The surface this nanobody covers on XisI, a protein from Cyanophyceae, is mostly one face of a helix, where polar side chains alternate with small hydrophobic patches, together with a neighboring strand. Every structure and effect described here is a computed prediction, and no binding has been measured.

The target sequence is: MDKLTNYRQIIQNTLTKLDTIANSSSKKKLETCLIFDENHDHYLWMSIGWINKKKINNIQIHIRIKNERVYIEQDWTEIGITSQLLEAGIPKEDIVLAFHDPASRELTEFAIA

The starting nanobody is: EVQLVESGGRLVRTGGSLRLSCAASGSISSITAMGWFRQAPGKEREVVALIFIRTGATWHADFVKGRFTISRDNAKNTVYLQMNSLKPEDTAVYYCAAIDTSRNKQYWGQGTQVTVSS

In silico complex, binder last:
């Protein structure tokens, strides 16, 4: 199995696990869905619904493959998708972290680009 | 349409072992994962273990790690949950589920009761 095929499987399995866990809770207020585009290597986990009369239509996780590396473009989860990808076998040097929360995140990174 | 039939739930003593089975039939070619969930009286349904069909990768919830093992017989489209070192808090109805991410759909069995006596 080539490297990118393996990465695609890991990404999809990891996001499927998260979605399944989220959908098992009776306390969930939001519908979630997975959108996998293997042709352009974009992998999305979205939340849709309402919290306190405010419409939610958010990308919770956005992962893409670019230049043979895995880019974490968005991750609003508390635990973080990065550690799960590492555990599943994507090496640190092939993961690029994109920051979207500047005040509370460390700047120490995995891959530079 | 996917049909799931669980079996194997019964009364067992603390420390005992039990094996649950789930046979899948119907339009199963698009199923991405199968797994086990449980629901105890007055509690929320919770995921116990998953197996991913394409890769064979498995995942287990922390509260059962080291005690429960999910496995699959590809030839029979059957998923198993081996349950060891059972505790009274494992008492629940155990449900088999099949997950179709392409259709954003989950299929459920009828459930099988597991009761662990002290």
């Amino acid at each position: 199995m080539d490297k990118l095929t393996n990465y695609r499987q890991i990404i999809q399995n990891t996001l499927t696990k998260l979605d399944t866990i989220a959908n098992s809770s009776s306390k969930k207020k939001l519908e979630t869905c997975l959108i996998f585009d293997e042709n352009h290597d974009h992998y999305l986990w979205m939340s849709i619904g309402w919290i306190n009369k405010k419409k939610i239509n958010n990308i919770q996780i956005h992962i893409r493959i670019k230049n043979e590396r895995v880019y974490i473009e968005q991750d609003w989860t508390e635990i973080g998708i990065t550690s799960q990808l590492l555990e599943a076998g994507i090496p640190k040097e092939d993961i690029v972290l994109a920051f979207h929360d500047p005040a509370s995140r460390e700047l120490t990174e995995f891959a530079i680009a | 349409e996917v049909q799931l039939v669980e079996s194997g739930g019964r009364l067992v003593r603390t420390g005992g072992s039990l094996r649950l089975s789930c046979a899948a039939s119907g339009s199963i070619s698009s199923i991405t994962a199968m797994g086990w969930f449980r629901q105890a009286p007055g509690k929320e349904r919770e995921v116990v273990a998953l197996i991913f069909i394409r890769t064979g990768a498995t995942w287990h919830a922390d509260f059962v790690k080291g005690r429960f093992t999910i496995s699959r017989d590809n030839a029979k489209n059957t998923v198993y949950l081996q349950m060891n070192s059972l505790k009274p808090e494992d008492t629940a109805v155990y449900y088999c589920a099949a997950i179709d991410t392409s259709r954003n759909k989950q299929y459920w069995g009828q459930g099988t009761q597991v009761t662990v006596s002290s």

Residues are numbered sequentially along each chain, not by an antibody scheme. Each mutant is compared with the parent sequence, meaning the best design up to that point.

The first mutant changes threonine 32 to histidine in CDR1, the first of the binder's variable loops, where the threonine only grazes target Thr16. Predicted binding is improved, and the substitution is kept. His32 rests against target Gln12 and Thr16 and hydrogen-bonds to Asn13, so its longer, polar side chain probably bridges a gap to the helix. Binder Asn104 also gains contact with target Cys33 and a hydrogen bond to the Leu34 backbone.

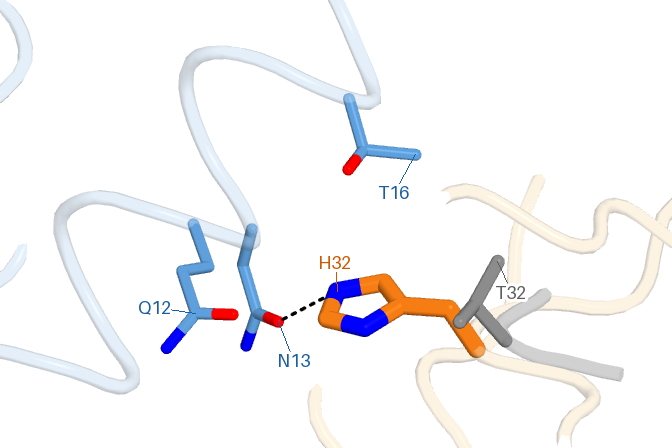
Threonine 32 to histidine, with the old side chain gray, the new one orange, and target Gln12, Asn13 and Thr16 blue. The close-ups each come from a single predicted structure, whose polar contacts are dashed; a bond that most other predictions lack is treated as absent in the text.

In CDR2, changing arginine 54 to leucine replaces a residue that forms a salt bridge with target Glu38. This mutant comes out behind in the prediction. Leucine merely brushes target Gln9, apparently giving up a charge pair for very little packing.

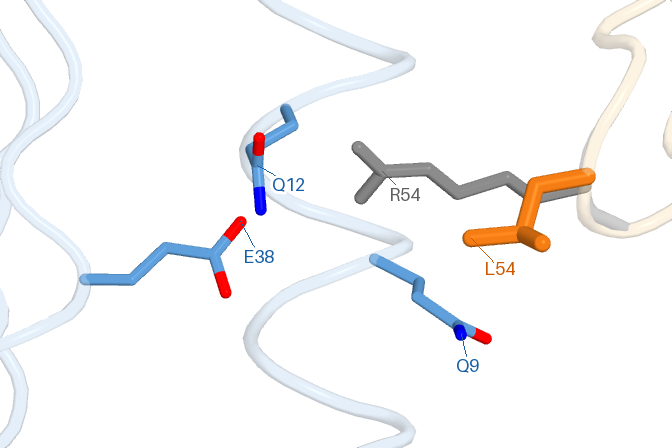
Arginine 54 to leucine, with target Gln9, Gln12 and Glu38.

The next mutant combines threonine 55 to lysine, alanine 57 to lysine, threonine 101 to isoleucine and asparagine 104 to serine. In the parent sequence, Thr55 touches target Gln9 and hydrogen-bonds to Asn13, which Ala57 grazes. Thr101 lies against target Thr16 and Leu34, and Asn104 holds its strand contacts. Predicted binding is sharply reduced, and the binder cannot be placed reliably. Two lysines near target Lys17 might be repelled, but no single substitution can be blamed.

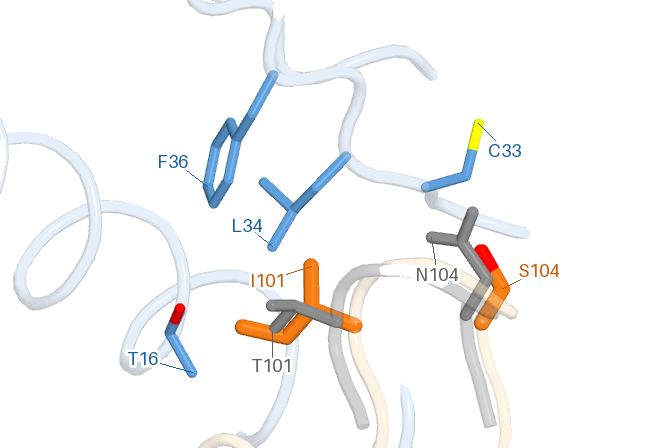
Threonine 101 to isoleucine and asparagine 104 to serine, with target Thr16, Cys33, Leu34 and Phe36.

Changing arginine 54 to asparagine again replaces the partner of target Glu38. This mutant is expected to be a stronger binder and becomes the parent sequence. Asn54 hydrogen-bonds to target Asn13. A short amide aimed at the helix may be worth more than a salt bridge that requires a long, flexible arginine to hold still.

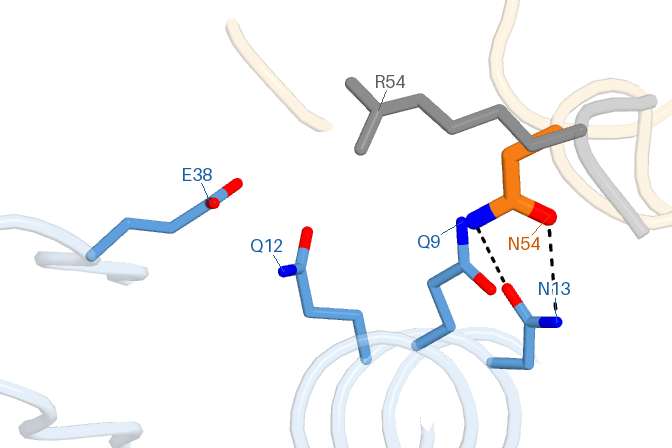
Arginine 54 to asparagine, with target Gln9, Gln12, Asn13 and Glu38.

In CDR3, lysine 105 to arginine alters a residue with no lasting target contact. The substitution is predicted to be neutral and is not kept. Arginine finds no steady partner either, and the charge is the same, which probably explains the indifference.

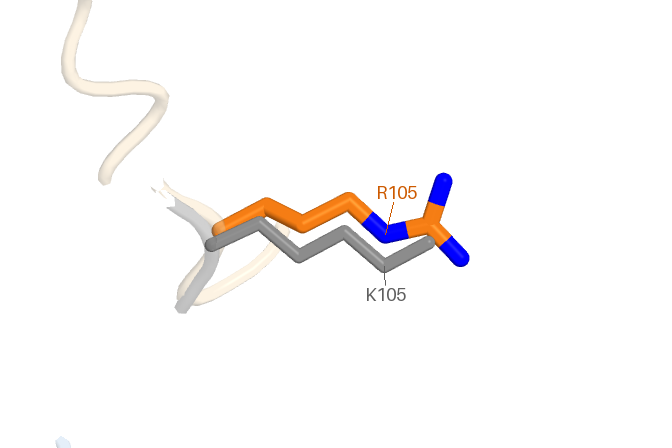
Lysine 105 to arginine, with no target residue near enough to draw.

Changing asparagine 54 to glutamine lengthens the side chain bonded to target Asn13 by one carbon. Predicted binding is reduced. Gln54 lacks that bond and only skims target Gln9. Since both residues carry an amide, the difference likely lies in where it is held: hydrogen bonds are sensitive to distance and angle.

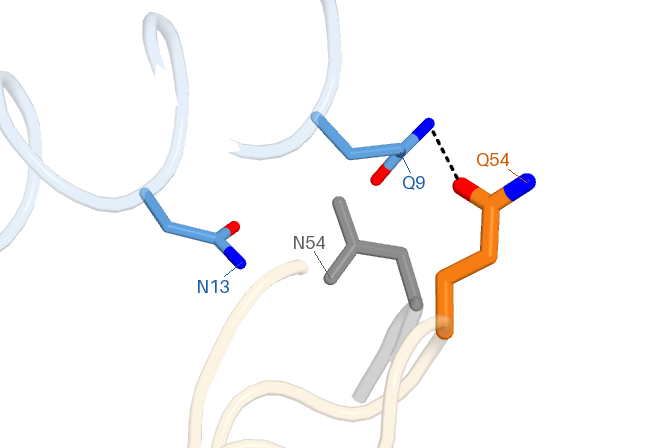
Asparagine 54 to glutamine, with target Gln9 and Asn13.

Threonine 101 to histidine changes a residue lying against both target Thr16 on the helix and Leu34 on the strand. The mutant is expected to be a weaker binder. His101 leans on target Phe36 instead, and binder Asn104 loses its strand contacts, suggesting that the bulkier ring displaces the loop.

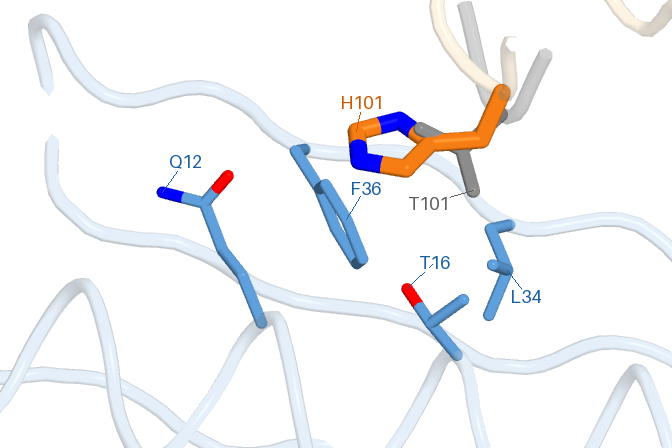
Threonine 101 to histidine, with target Gln12, Thr16, Leu34 and Phe36.

Another mutant brings together alanine 33 to glutamine, leucine 50 to tryptophan, phenylalanine 52 to leucine and asparagine 54 to serine. The old residues all face the target helix: Ala33 grazes its Thr16, Leu50 meets its Lys17 and Thr20, Phe52 covers its Asn13, Thr16 and Lys17, and Asn54 bonds to its Asn13. The mutant comes out far behind in the prediction. It docks differently, with Gln33 at target Leu97 and Phe99, Trp50 on target Val96, Leu52 just reaching target Glu93 and Ile95, and Ser54 on target Lys92. Together, the substitutions presumably spoil the fit to the helix.

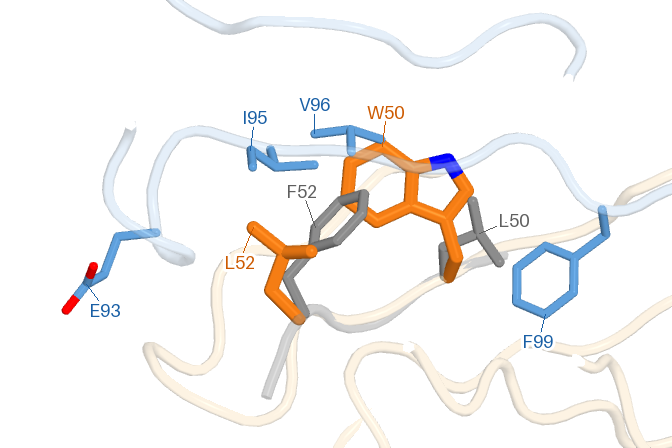
Phenylalanine 52 to leucine and leucine 50 to tryptophan, with the parent overlaid on the mutant's pose beside target Glu93, Ile95, Val96 and Phe99.

Isoleucine 99 to phenylalanine enlarges a CDR3 side chain that sits on target Thr20. It is predicted to be strongly deleterious. The ring still touches Thr20, but binder Glu44 and Asn104 lose their hydrogen bonds to the backbone of target Ser26 and Leu34, respectively. Losses at such separate sites suggest that extra bulk in the middle shifts the whole binder.

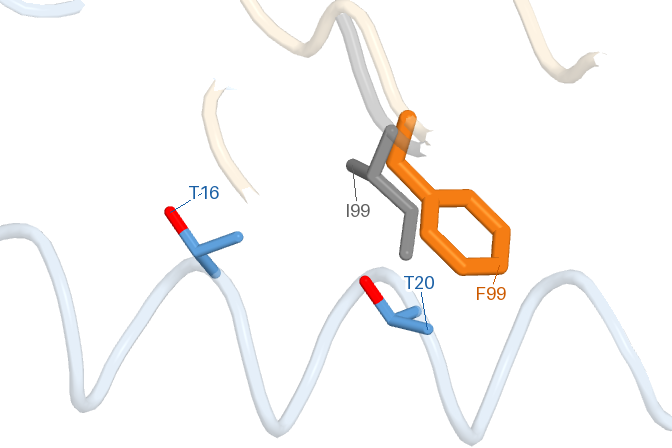
Isoleucine 99 to phenylalanine, with target Thr16 and Thr20.

Threonine 55 to serine removes a methyl group from a residue that touches target Gln9 and bonds to Asn13. Predicted binding is essentially unchanged, so threonine stays. Serine keeps the hydrogen bond but not the packing. Binder Val47 gains contact with target Thr20, while binder Phe52 leaves target Lys17 and binder Asn104 leaves the strand. Losing those strand contacts therefore does not always carry a net cost.

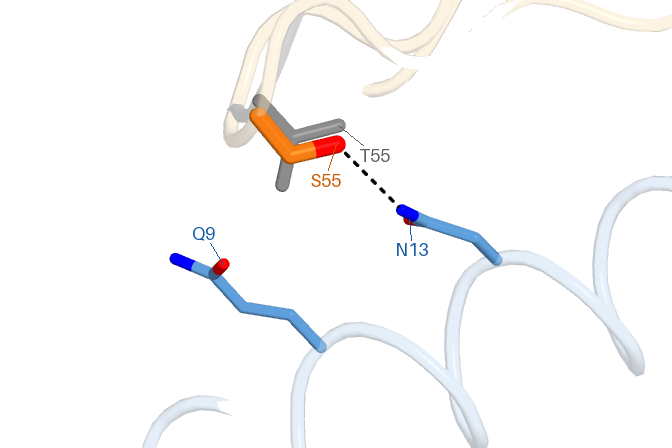
Threonine 55 to serine, with target Gln9 and Asn13.

Asparagine 54 to tyrosine puts an aromatic ring in place of the amide bonded to target Asn13. A weaker binder is expected. Tyr54 lies against target Gln9, but the hydrogen bond is gone and binder Phe52 loses target Lys17. Of the single substitutions at this position, only asparagine bonds to Asn13, which may explain its advantage.

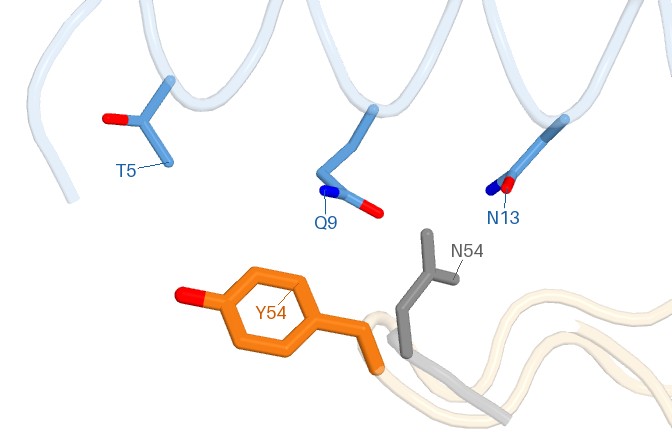
Asparagine 54 to tyrosine, with target Thr5, Gln9 and Asn13.

Histidine 32 to threonine restores the starting residue where histidine now bonds to target Asn13 and touches Thr16. The reversal comes out behind in the prediction. Threonine again scarcely reaches Thr16, and binder Asn104 lets go of the strand. This mirrors the first mutant and supports the idea that histidine both engages the helix and helps position CDR3.

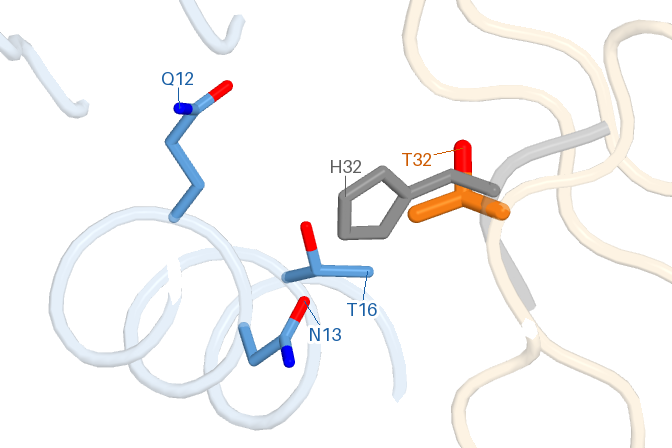
Histidine 32 to threonine, with target Gln12, Asn13 and Thr16.

One position along, alanine 33 to asparagine replaces a methyl group in only faint contact with target Thr16. Predicted binding is greatly reduced, and no dependable arrangement of the complex emerges, so there are no contacts to explain the result. One possibility is that this position has no room for a larger, polar side chain.

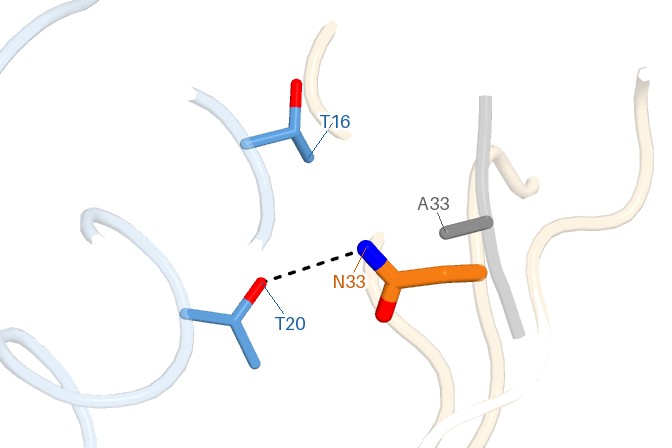
Alanine 33 to asparagine, with target Thr16 and Thr20.

Asparagine 104 to leucine changes the residue that touches target Cys33 and bonds to the Leu34 backbone. The substitution is predicted to be deleterious. Leucine only brushes Leu34, binder Thr101 loses that same residue, and binder Glu44 loses its bond to target Ser26. Leucine is similar in size to asparagine, but its side chain cannot hydrogen-bond, which probably suits an exposed backbone poorly.

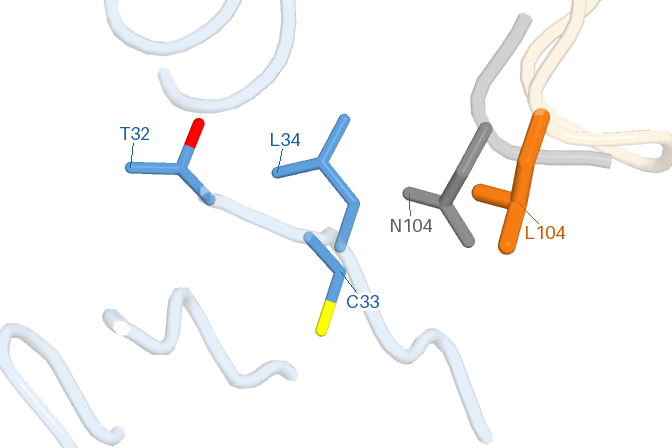
Asparagine 104 to leucine, with target Thr32, Cys33 and Leu34.

The next mutant combines threonine 55 to leucine, alanine 57 to glutamate, threonine 101 to serine and glutamine 106 to asparagine. Beforehand, Thr55 contacts target Gln9 and Asn13, Ala57 has no steady partner, Thr101 touches target Thr16 and Leu34, and Gln106 grazes target Thr20 and Asn23. The mutant comes out ahead in the prediction, and all four substitutions enter the parent sequence.

Leu55 lies against target Gln9 and Ile10, Glu57 forms a salt bridge with target Lys17, and Ser101 bonds to target Thr16 while touching Phe36. Asn106 makes no lasting contact. Binder His32 also shifts, trading target Asn13 and Thr16 for a bond to Gln12 and contact with Phe36. Hydrophobic packing and charge pairing are plausible gains, though their contributions cannot be separated from the other changes.

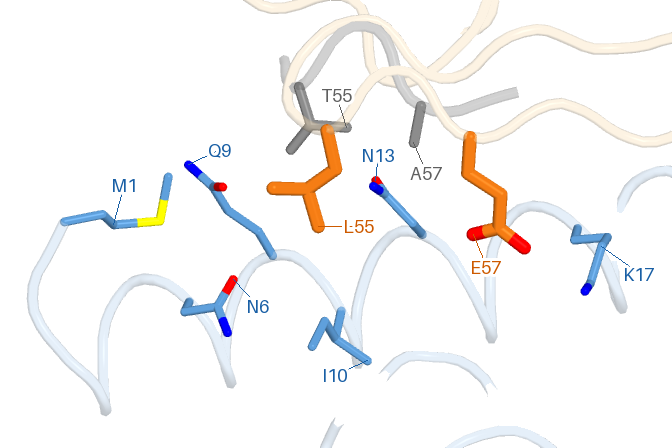
Threonine 55 to leucine and alanine 57 to glutamate, with target Gln9, Ile10, Asn13 and Lys17.

Another combination is leucine 50 to asparagine, isoleucine 99 to serine, serine 101 to asparagine and serine 102 to tryptophan. Leu50 and Ile99 both rest on target Thr20, Ser101 engages target Thr16 and Phe36, and Ser102 skims target Gln12 and Phe36. This mutant is expected to be a much weaker binder, and its placement is uncertain. Stripping the hydrophobic cover from Thr20 is a plausible cause, but so is crowding at binder positions 101 and 102.

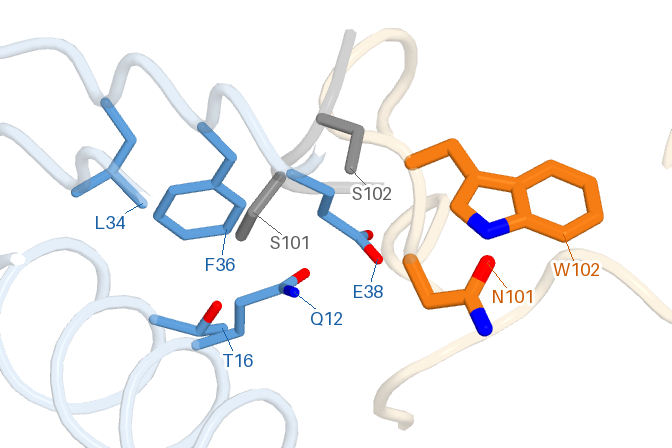
Serine 101 to asparagine and serine 102 to tryptophan, overlaid on the parent's pose beside target Gln12, Thr16, Leu34, Phe36 and Glu38.

Leucine 55 to phenylalanine enlarges the side chain lying against target Gln9 and Ile10. Predicted binding is greatly reduced. Phe55 keeps both contacts and adds target Asn6, while binder Val47 loses target Thr20. These changes hardly explain so large an effect, although the rigid ring may tilt the binder.

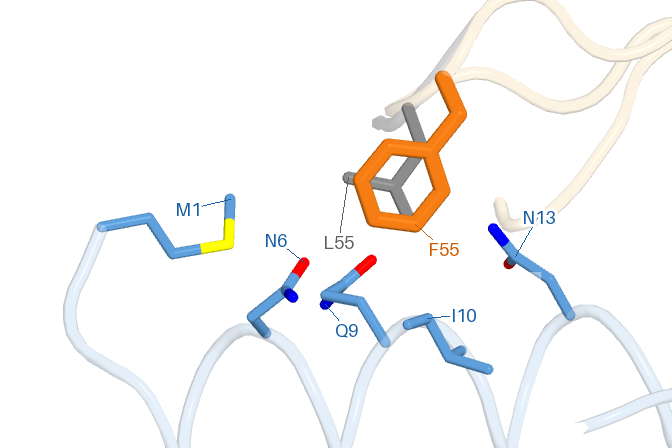
Leucine 55 to phenylalanine, with target Asn6, Gln9 and Ile10.

The best design overall carries His32, Asn54, Leu55, Glu57, Ser101 and Asn106. It comes out far ahead of the starting nanobody in the prediction, with a confidently modelled interface.

Its sequence is: EVQLVESGGRLVRTGGSLRLSCAASGSISSIHAMGWFRQAPGKEREVVALIFINLGETWHADFVKGRFTISRDNAKNTVYLQMNSLKPEDTAVYYCAAIDSSRNKNYWGQGTQVTVSS

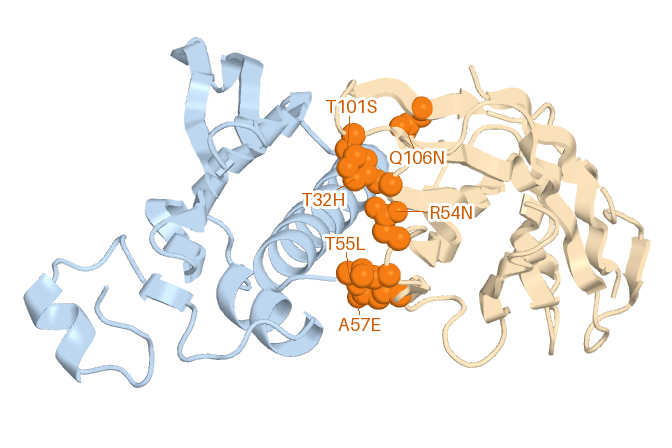
The whole final complex, with the target pale blue, the binder pale orange, and side chains that differ from the start as orange spheres.

Against this target, the predictions favor a hydrophobic center fitted closely to the helix. Binder Phe37, Val47, Leu50 and Ile99 gather around target Thr20, Phe52 covers target Asn13, Thr16 and Lys17, and Trp59 lies on target Lys17 and Ile21. Around this center they favor polar side chains of particular lengths: histidine at binder position 32, asparagine at 104 for the strand backbone, and asparagine at 54, although in the final design it rests on target Gln9 instead of bonding to Asn13. Leucine at 55, glutamate at 57 opposite target Lys17, and serine at 101 are supported as a group, along with asparagine at 106.

The predictions disfavor aromatic rings at binder positions 54, 55, 99 and 101, a larger polar residue in place of Ala33, and leucine at 54 or 104. In these models, the surface rewards side chains that match its spacing and polarity more than it rewards added bulk.